# Fitting a nanobody to a desulfoferrodoxin family protein

A binder at this site must cover the greasy rings of target Phe21 and Trp54 while accommodating the acids Glu8, Asp12 and Asp25, whose charges are costly to strip of water. The target is a desulfoferrodoxin family protein from Bacillota, possibly a single domain.

Target sequence: MPTKAADEEKLDVSQIENDWFITSDHPMTKEHYISFIAFATGEQVLVIKQYPEWALQTRIPKRKHGMLLWYCTKHGLFYQLI

Starting nanobody: QVQLVESGGGLVQAGGSLRLSCAASGSFDIVYIMGWYRQAPGKQREVVATSLISGRTNYADSVKGRFTISRDNDKNTVDLQMNNLKPEDTADYYCRAAVGYPSRRSAYYWGQGTQVTVSS

All structures and binding outcomes here are computed predictions, not measurements. Numbering is sequential along each chain rather than by an antibody scheme. Changed residues always belong to the nanobody, and each variant is compared with the parent, the best design so far.

## Tyr32Phe

Problem: Tyr32 in CDR1 packs against target Phe21 and Gln57. What does removing its hydroxyl do?

Solution: It is predicted to stabilize the complex greatly, and the variant becomes the parent. Phe32 keeps both contacts and adds target Thr23 and Ala55, probably settling better without a hydroxyl to bury.

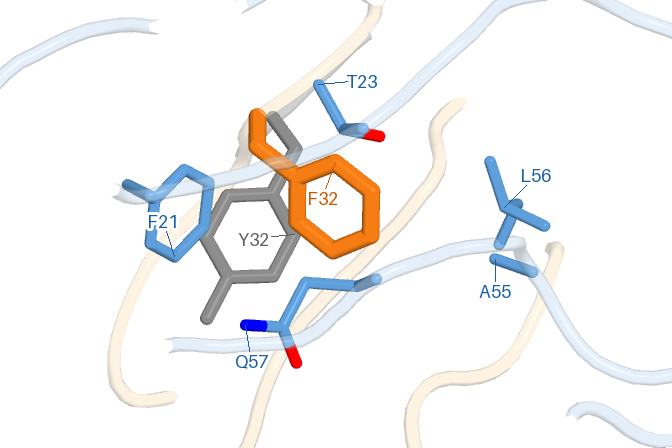
Tyr32Phe beside target Phe21, Thr23, Ala55 and Gln57, with the old side chain gray, the new orange and target residues blue. Only one of the repeated predictions is pictured each time, with dashes for its possible hydrogen bonds; a bond that most other predictions lack is treated as absent in the text.

## Leu52Phe

Problem: Leu52 in CDR2 rests on target Asp12 and Asp25. How does a ring fare here?

Solution: The change is predicted to destabilize the complex and is dropped. Phe52 adds target Ser24, but binder Asn58 loses its hydrogen bond to Asp25, suggesting that the ring disturbs its neighbors.

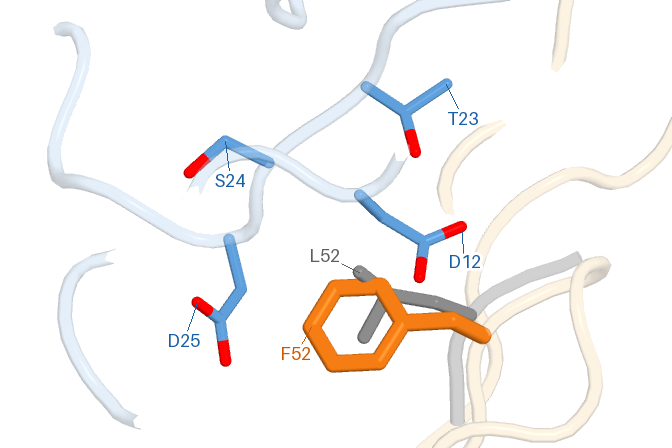
Leu52Phe with target Asp12, Ser24 and Asp25.

## Ile33Thr + Ser54Asp + Tyr108Gly

Problem: Ile33 (CDR1) packs on target Ser24 and Asp25, Ser54 (CDR2) hydrogen-bonds to Asp12, and Tyr108 (CDR3) covers Met28, Trp54 and Ala55. What happens when all three change?

Solution: Severe destabilization is predicted, with no reliable binding arrangement, so the parent stays. Lost packing or an acid facing target Asp12 could be responsible.

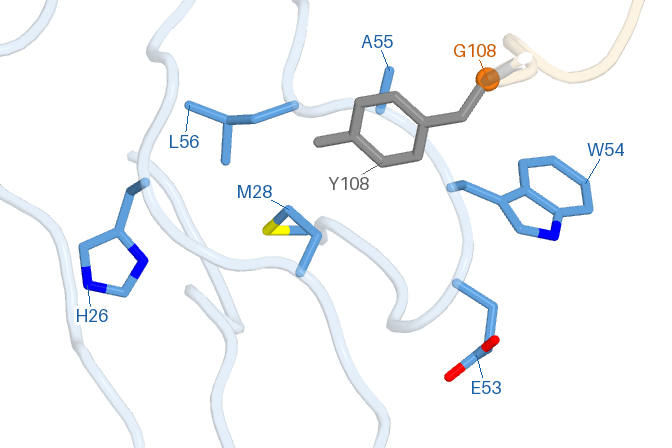
Tyr108Gly overlaid on the parent's pose, near target Met28, Trp54 and Ala55.

## Ser106Asp

Problem: Ser106 in CDR3 touches target Ala55 and hydrogen-bonds to Gln57. What does a carboxylate do here?

Solution: It is predicted to destabilize the complex sharply and is discarded. The model cannot place the binder confidently, perhaps because the charge would be buried without a counter-charge.

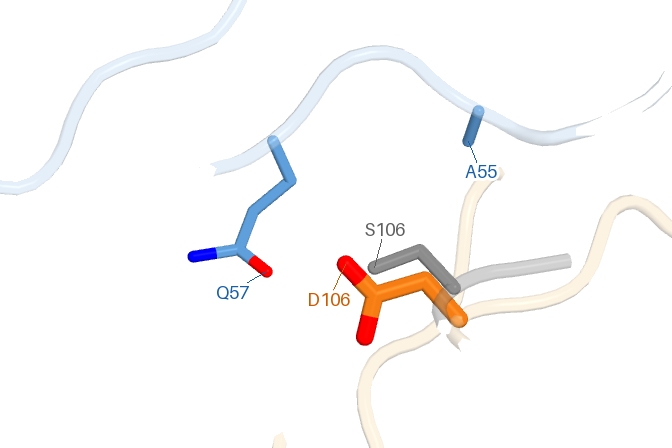
Ser106Asp overlaid on the parent's pose, beside target Ala55 and Gln57.

## Ala107Leu

Problem: Ala107 in CDR3 only grazes target Ala55. What follows from enlarging it?

Solution: Leucine is predicted to stabilize the complex and is carried forward. It too just grazes Ala55, so the contacts do not explain the gain.

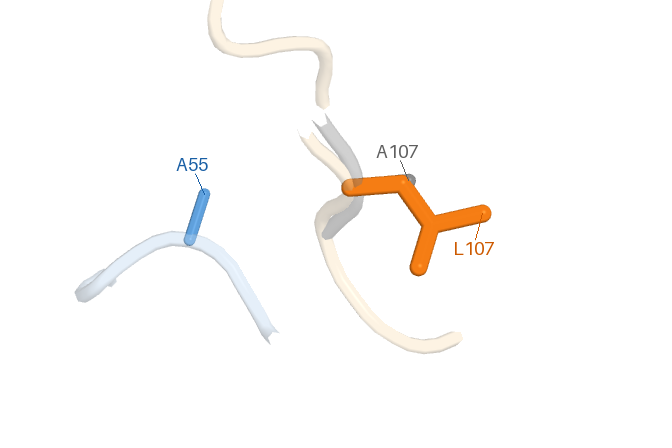
Ala107Leu beside target Ala55.

## Leu52Phe with Leu107 present

Problem: Leu52 still lies against target Asp12 and Asp25. How does phenylalanine fare in this parent?

Solution: Destabilization is again predicted, and leucine stays. The ring reaches target Ser24, while binder Ser54 and Asn58 each lose a hydrogen bond to the acids, possibly through crowding.

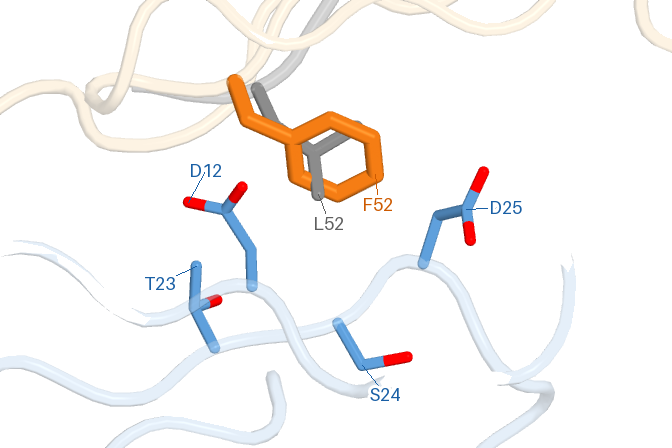
Leu52Phe among target Asp12, Ser24 and Asp25.

## Arg56Glu

Problem: Arg56 in CDR2 hydrogen-bonds to the backbone of target Glu8 and Lys10. What does reversing its charge do?

Solution: The reversal is predicted to destabilize the complex strongly and is rejected. No dependable pose emerges; nearby target Asp7, Glu8 and Asp12 probably repel the glutamate.

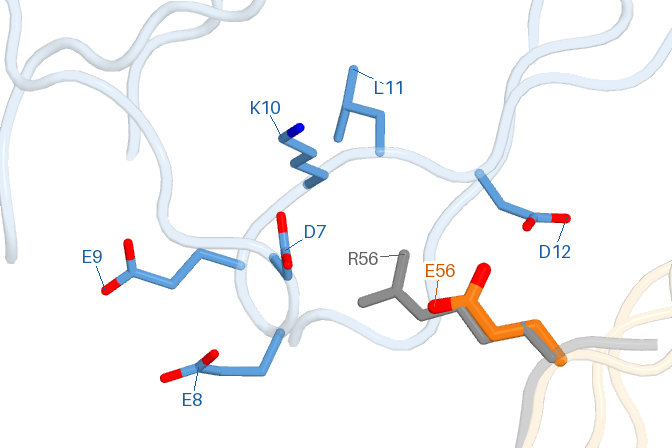
Arg56Glu overlaid on the parent's pose, near target Asp7, Glu8, Lys10 and Asp12.

## Leu52Phe + Asn58Lys + Arg104Gly

Problem: In CDR2, Leu52 packs on target Asp12 and Asp25, and Asn58 hydrogen-bonds to Asp25. Arg104 in CDR3 has no lasting contact. How does the combination fare?

Solution: It is predicted to stabilize the complex and becomes the parent. Lys58 forms a salt bridge with target Asp25, packs on Glu8 and hydrogen-bonds to its backbone. Phe52 adds Ser24, and the Gly104 backbone bonds to Gln57. Binder Asp29 also pairs with target Arg59. This variant alone cannot apportion the credit.

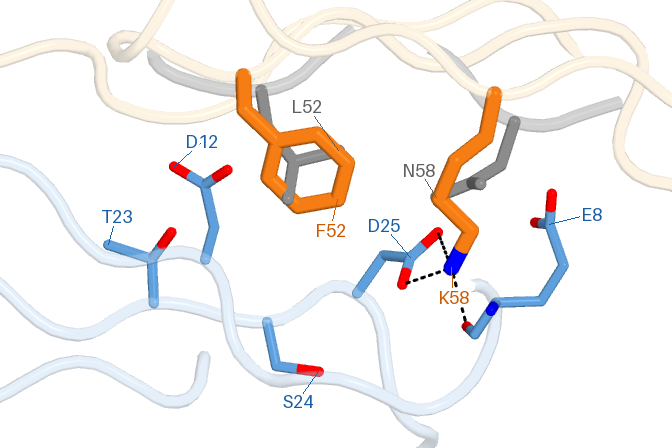
Leu52Phe and Asn58Lys with target Glu8, Asp12, Ser24 and Asp25.

## Ser106Tyr

Problem: Ser106 now hydrogen-bonds to the backbone of target Ala55 and packs on Ala55 and Gln57. What does a large aromatic do?

Solution: Strong destabilization is predicted, so serine stays. Tyr106 adds packing on target Trp54 but loses the hydrogen bonds, suggesting that bulk pushes the backbones apart.

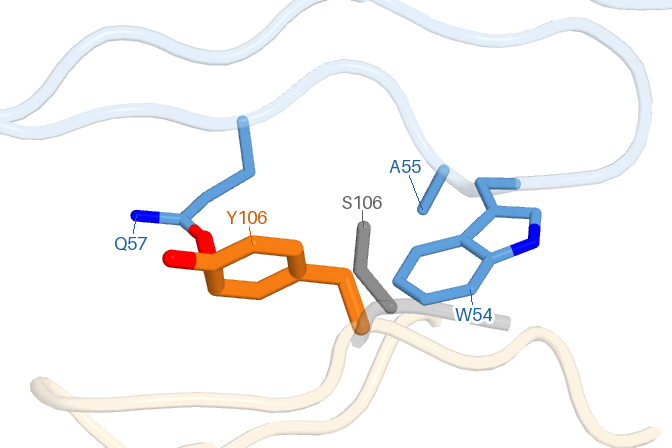
Ser106Tyr against target Trp54, Ala55 and Gln57.

## Phe32Tyr + Phe52Asn + Arg56His

Problem: Phe32 covers target Phe21, Thr23, Ala55 and Gln57; Phe52 covers Asp12, Ser24 and Asp25; Arg56 bonds to the backbone of Asp7 and Lys10. What results from replacing all three?

Solution: The set is predicted to destabilize the complex greatly, leaves the pose uncertain and is dropped. Restoring the hydroxyl at 32 plausibly contributes, though no change is isolated here.

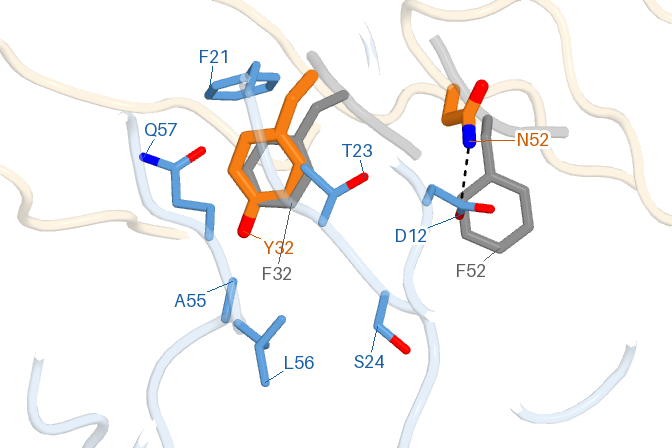
Phe32Tyr and Phe52Asn with target Asp12, Phe21, Ser24 and Gln57.

## Phe32Glu

Problem: Phe32 sits against target Phe21, Thr23, Ala55 and Gln57. How does an acid fare there?

Solution: Glutamate is predicted to destabilize the complex severely and is not kept. No convincing pose remains. As with tyrosine, this patch seems to disfavor polar groups.

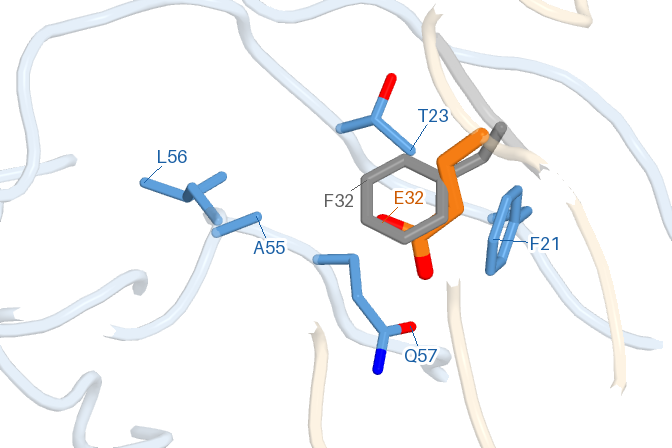
Phe32Glu overlaid on the parent's pose, near target Phe21, Thr23, Ala55 and Gln57.

## Lys58Asn

Problem: Lys58 engages target Glu8 and Asp25. What does restoring asparagine do?

Solution: The reversion is predicted to destabilize the complex, so lysine remains. Asn58 holds no steady contact. This isolates a contribution from lysine, probably through its reach and positive charge.

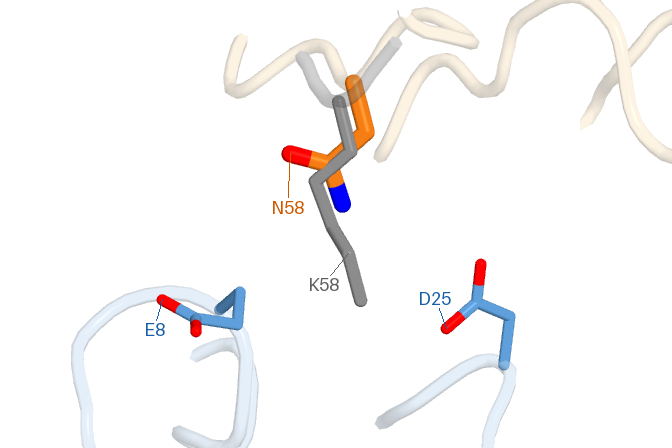
Lys58Asn near target Glu8 and Asp25.

## Arg96Leu

Problem: Arg96 in CDR3 only brushes target Asp25. What does leucine do in its place?

Solution: A large destabilization is predicted, without a credible pose, and arginine stays. So faint a contact explains little; arginine may offset the acid's charge or support the loop.

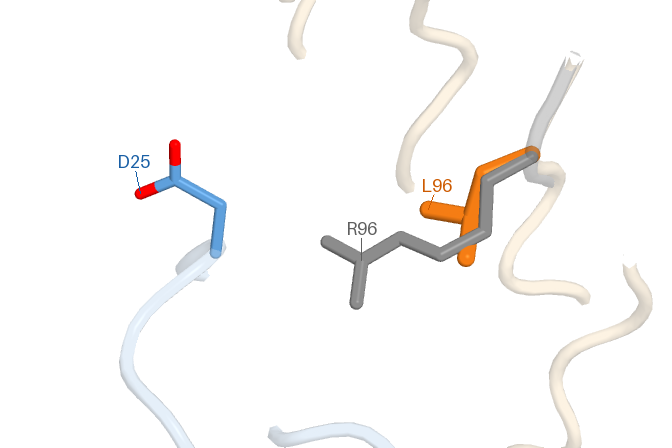
Arg96Leu overlaid on the parent's pose, near target Asp25.

## Arg56Leu

Problem: Arg56 bonds to the backbone of target Asp7 and Lys10. How does a neutral, greasy replacement fare?

Solution: Predicted stability is essentially unchanged, and the parent stands. Leu56 loses those bonds and merely skims target Asp12. Glutamate's earlier penalty therefore probably reflects its negative charge more than lost bonds.

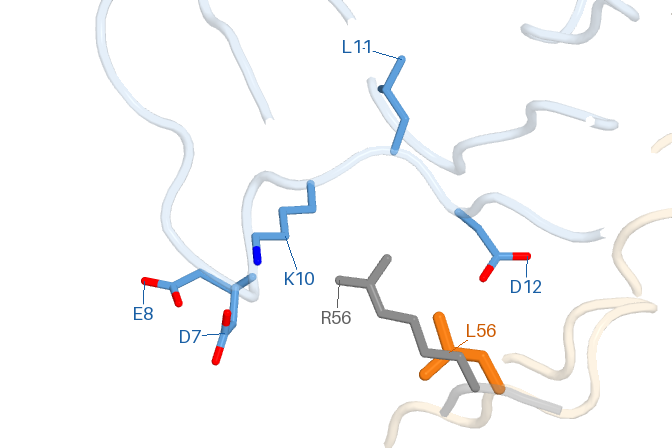
Arg56Leu near target Asp7, Lys10 and Asp12.

## Tyr108Gln

Problem: Tyr108 now packs on target Ala55. What does a flexible amide do here?

Solution: Glutamine is predicted to destabilize the complex and is set aside. It makes no persistent contact, suggesting that the ring supplies useful packing.

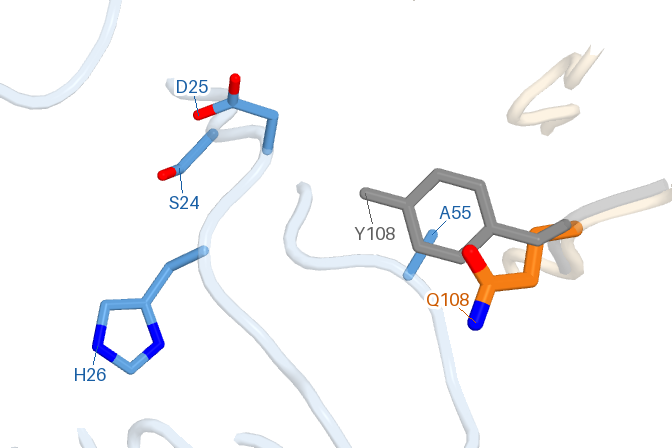
Tyr108Gln near target Asp25, His26 and Ala55.

## Tyr108Asn

Problem: With Tyr108 still on target Ala55, how does a shorter amide compare?

Solution: This too is predicted to destabilize the complex, and tyrosine stays. Asn108 does touch Ala55, but a small polar group probably replaces a broad ring poorly.

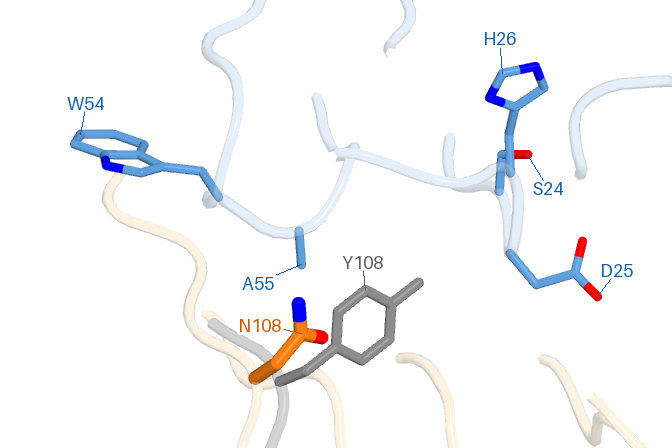
Tyr108Asn near target Asp25, Trp54 and Ala55.

## Ser54Lys + Arg105Lys + Ser106Ile

Problem: Ser54 hydrogen-bonds to target Asp12, Arg105 (CDR3) lies on Trp54, and Ser106 bonds to Ala55. What is their joint replacement worth?

Solution: It is predicted to destabilize the complex heavily, yields no trustworthy pose and is discarded. Isoleucine is a suspect, given the other results at 106, but the blame cannot be assigned.

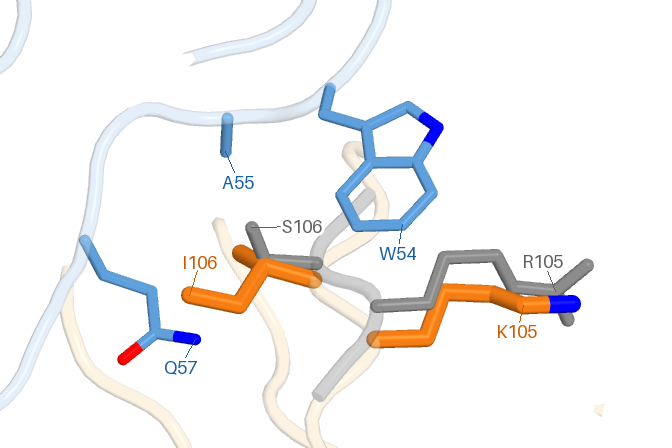
Ser106Ile and Arg105Lys overlaid on the parent's pose, beside target Trp54, Ala55 and Gln57.

## Ala98Ile

Problem: Ala98 in CDR3 makes glancing contact with target Ala55. What does a branched side chain do?

Solution: Strong destabilization is predicted, so alanine remains. Ile98 packs on Ala55 while binder Phe32 loses that contact, suggesting competition for the same space.

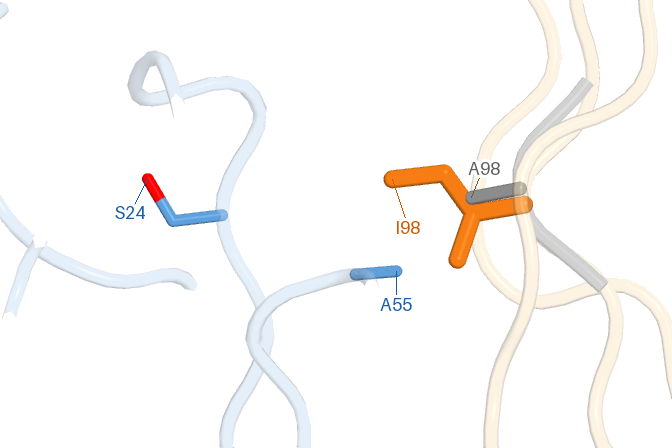
Ala98Ile near target Ser24 and Ala55.

## Arg105Met

Problem: Arg105 lies against target Trp54. What does removing its charge do?

Solution: The change is predicted to leave stability about the same, and the parent is retained. Met105 also packs on Trp54, so a long chain may suffice. The bridge from binder Asp29 to target Arg59 disappears without evident cost.

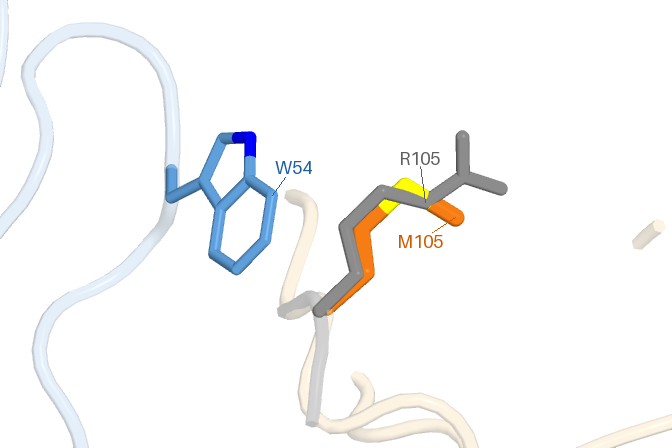
Arg105Met against target Trp54.

## The resulting design

The best design carries Tyr32Phe + Leu52Phe + Asn58Lys + Arg104Gly + Ala107Leu. It is predicted to form a far more stable complex than the starting nanobody, with moderate confidence in the modelled interface.

Final sequence: QVQLVESGGGLVQAGGSLRLSCAASGSFDIVFIMGWYRQAPGKQREVVATSFISGRTKYADSVKGRFTISRDNDKNTVDLQMNNLKPEDTADYYCRAAVGYPSGRSLYYWGQGTQVTVSS

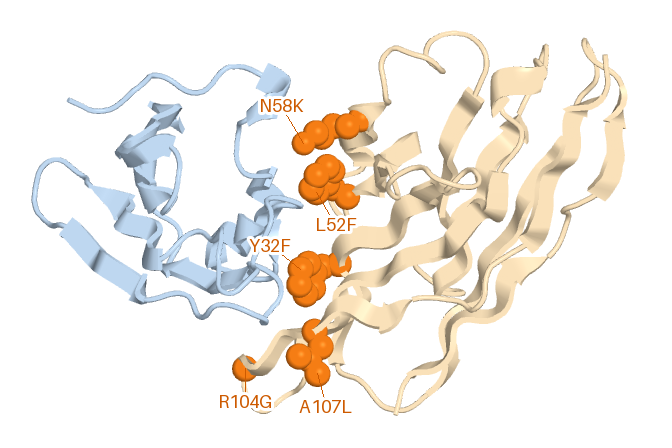
The final complex, with the target pale blue, the binder pale orange and changed side chains as orange spheres.

## What this target wants

The predictions favor a nonpolar ring at binder position 32, against target Phe21, Thr23, Ala55 and Gln57. Nearby, they favor a small Ala98, a Ser106 that bonds to the target Ala55 backbone, and a ring at 108. Leu107 helps for unclear reasons, and either arginine or methionine at 105 can cover target Trp54.

Facing the target's acids, the predictions favor Lys58 and Arg96, while position 56 accepts arginine or leucine. Phe52 and Gly104 appear in the best design only as companions of Lys58, and Phe52 alone is unfavorable.

The changes to avoid, according to the predictions, are acids at 32, 56 or 106, a hydroxyl on the ring at 32, amides at 108, and added bulk at 98 or 106.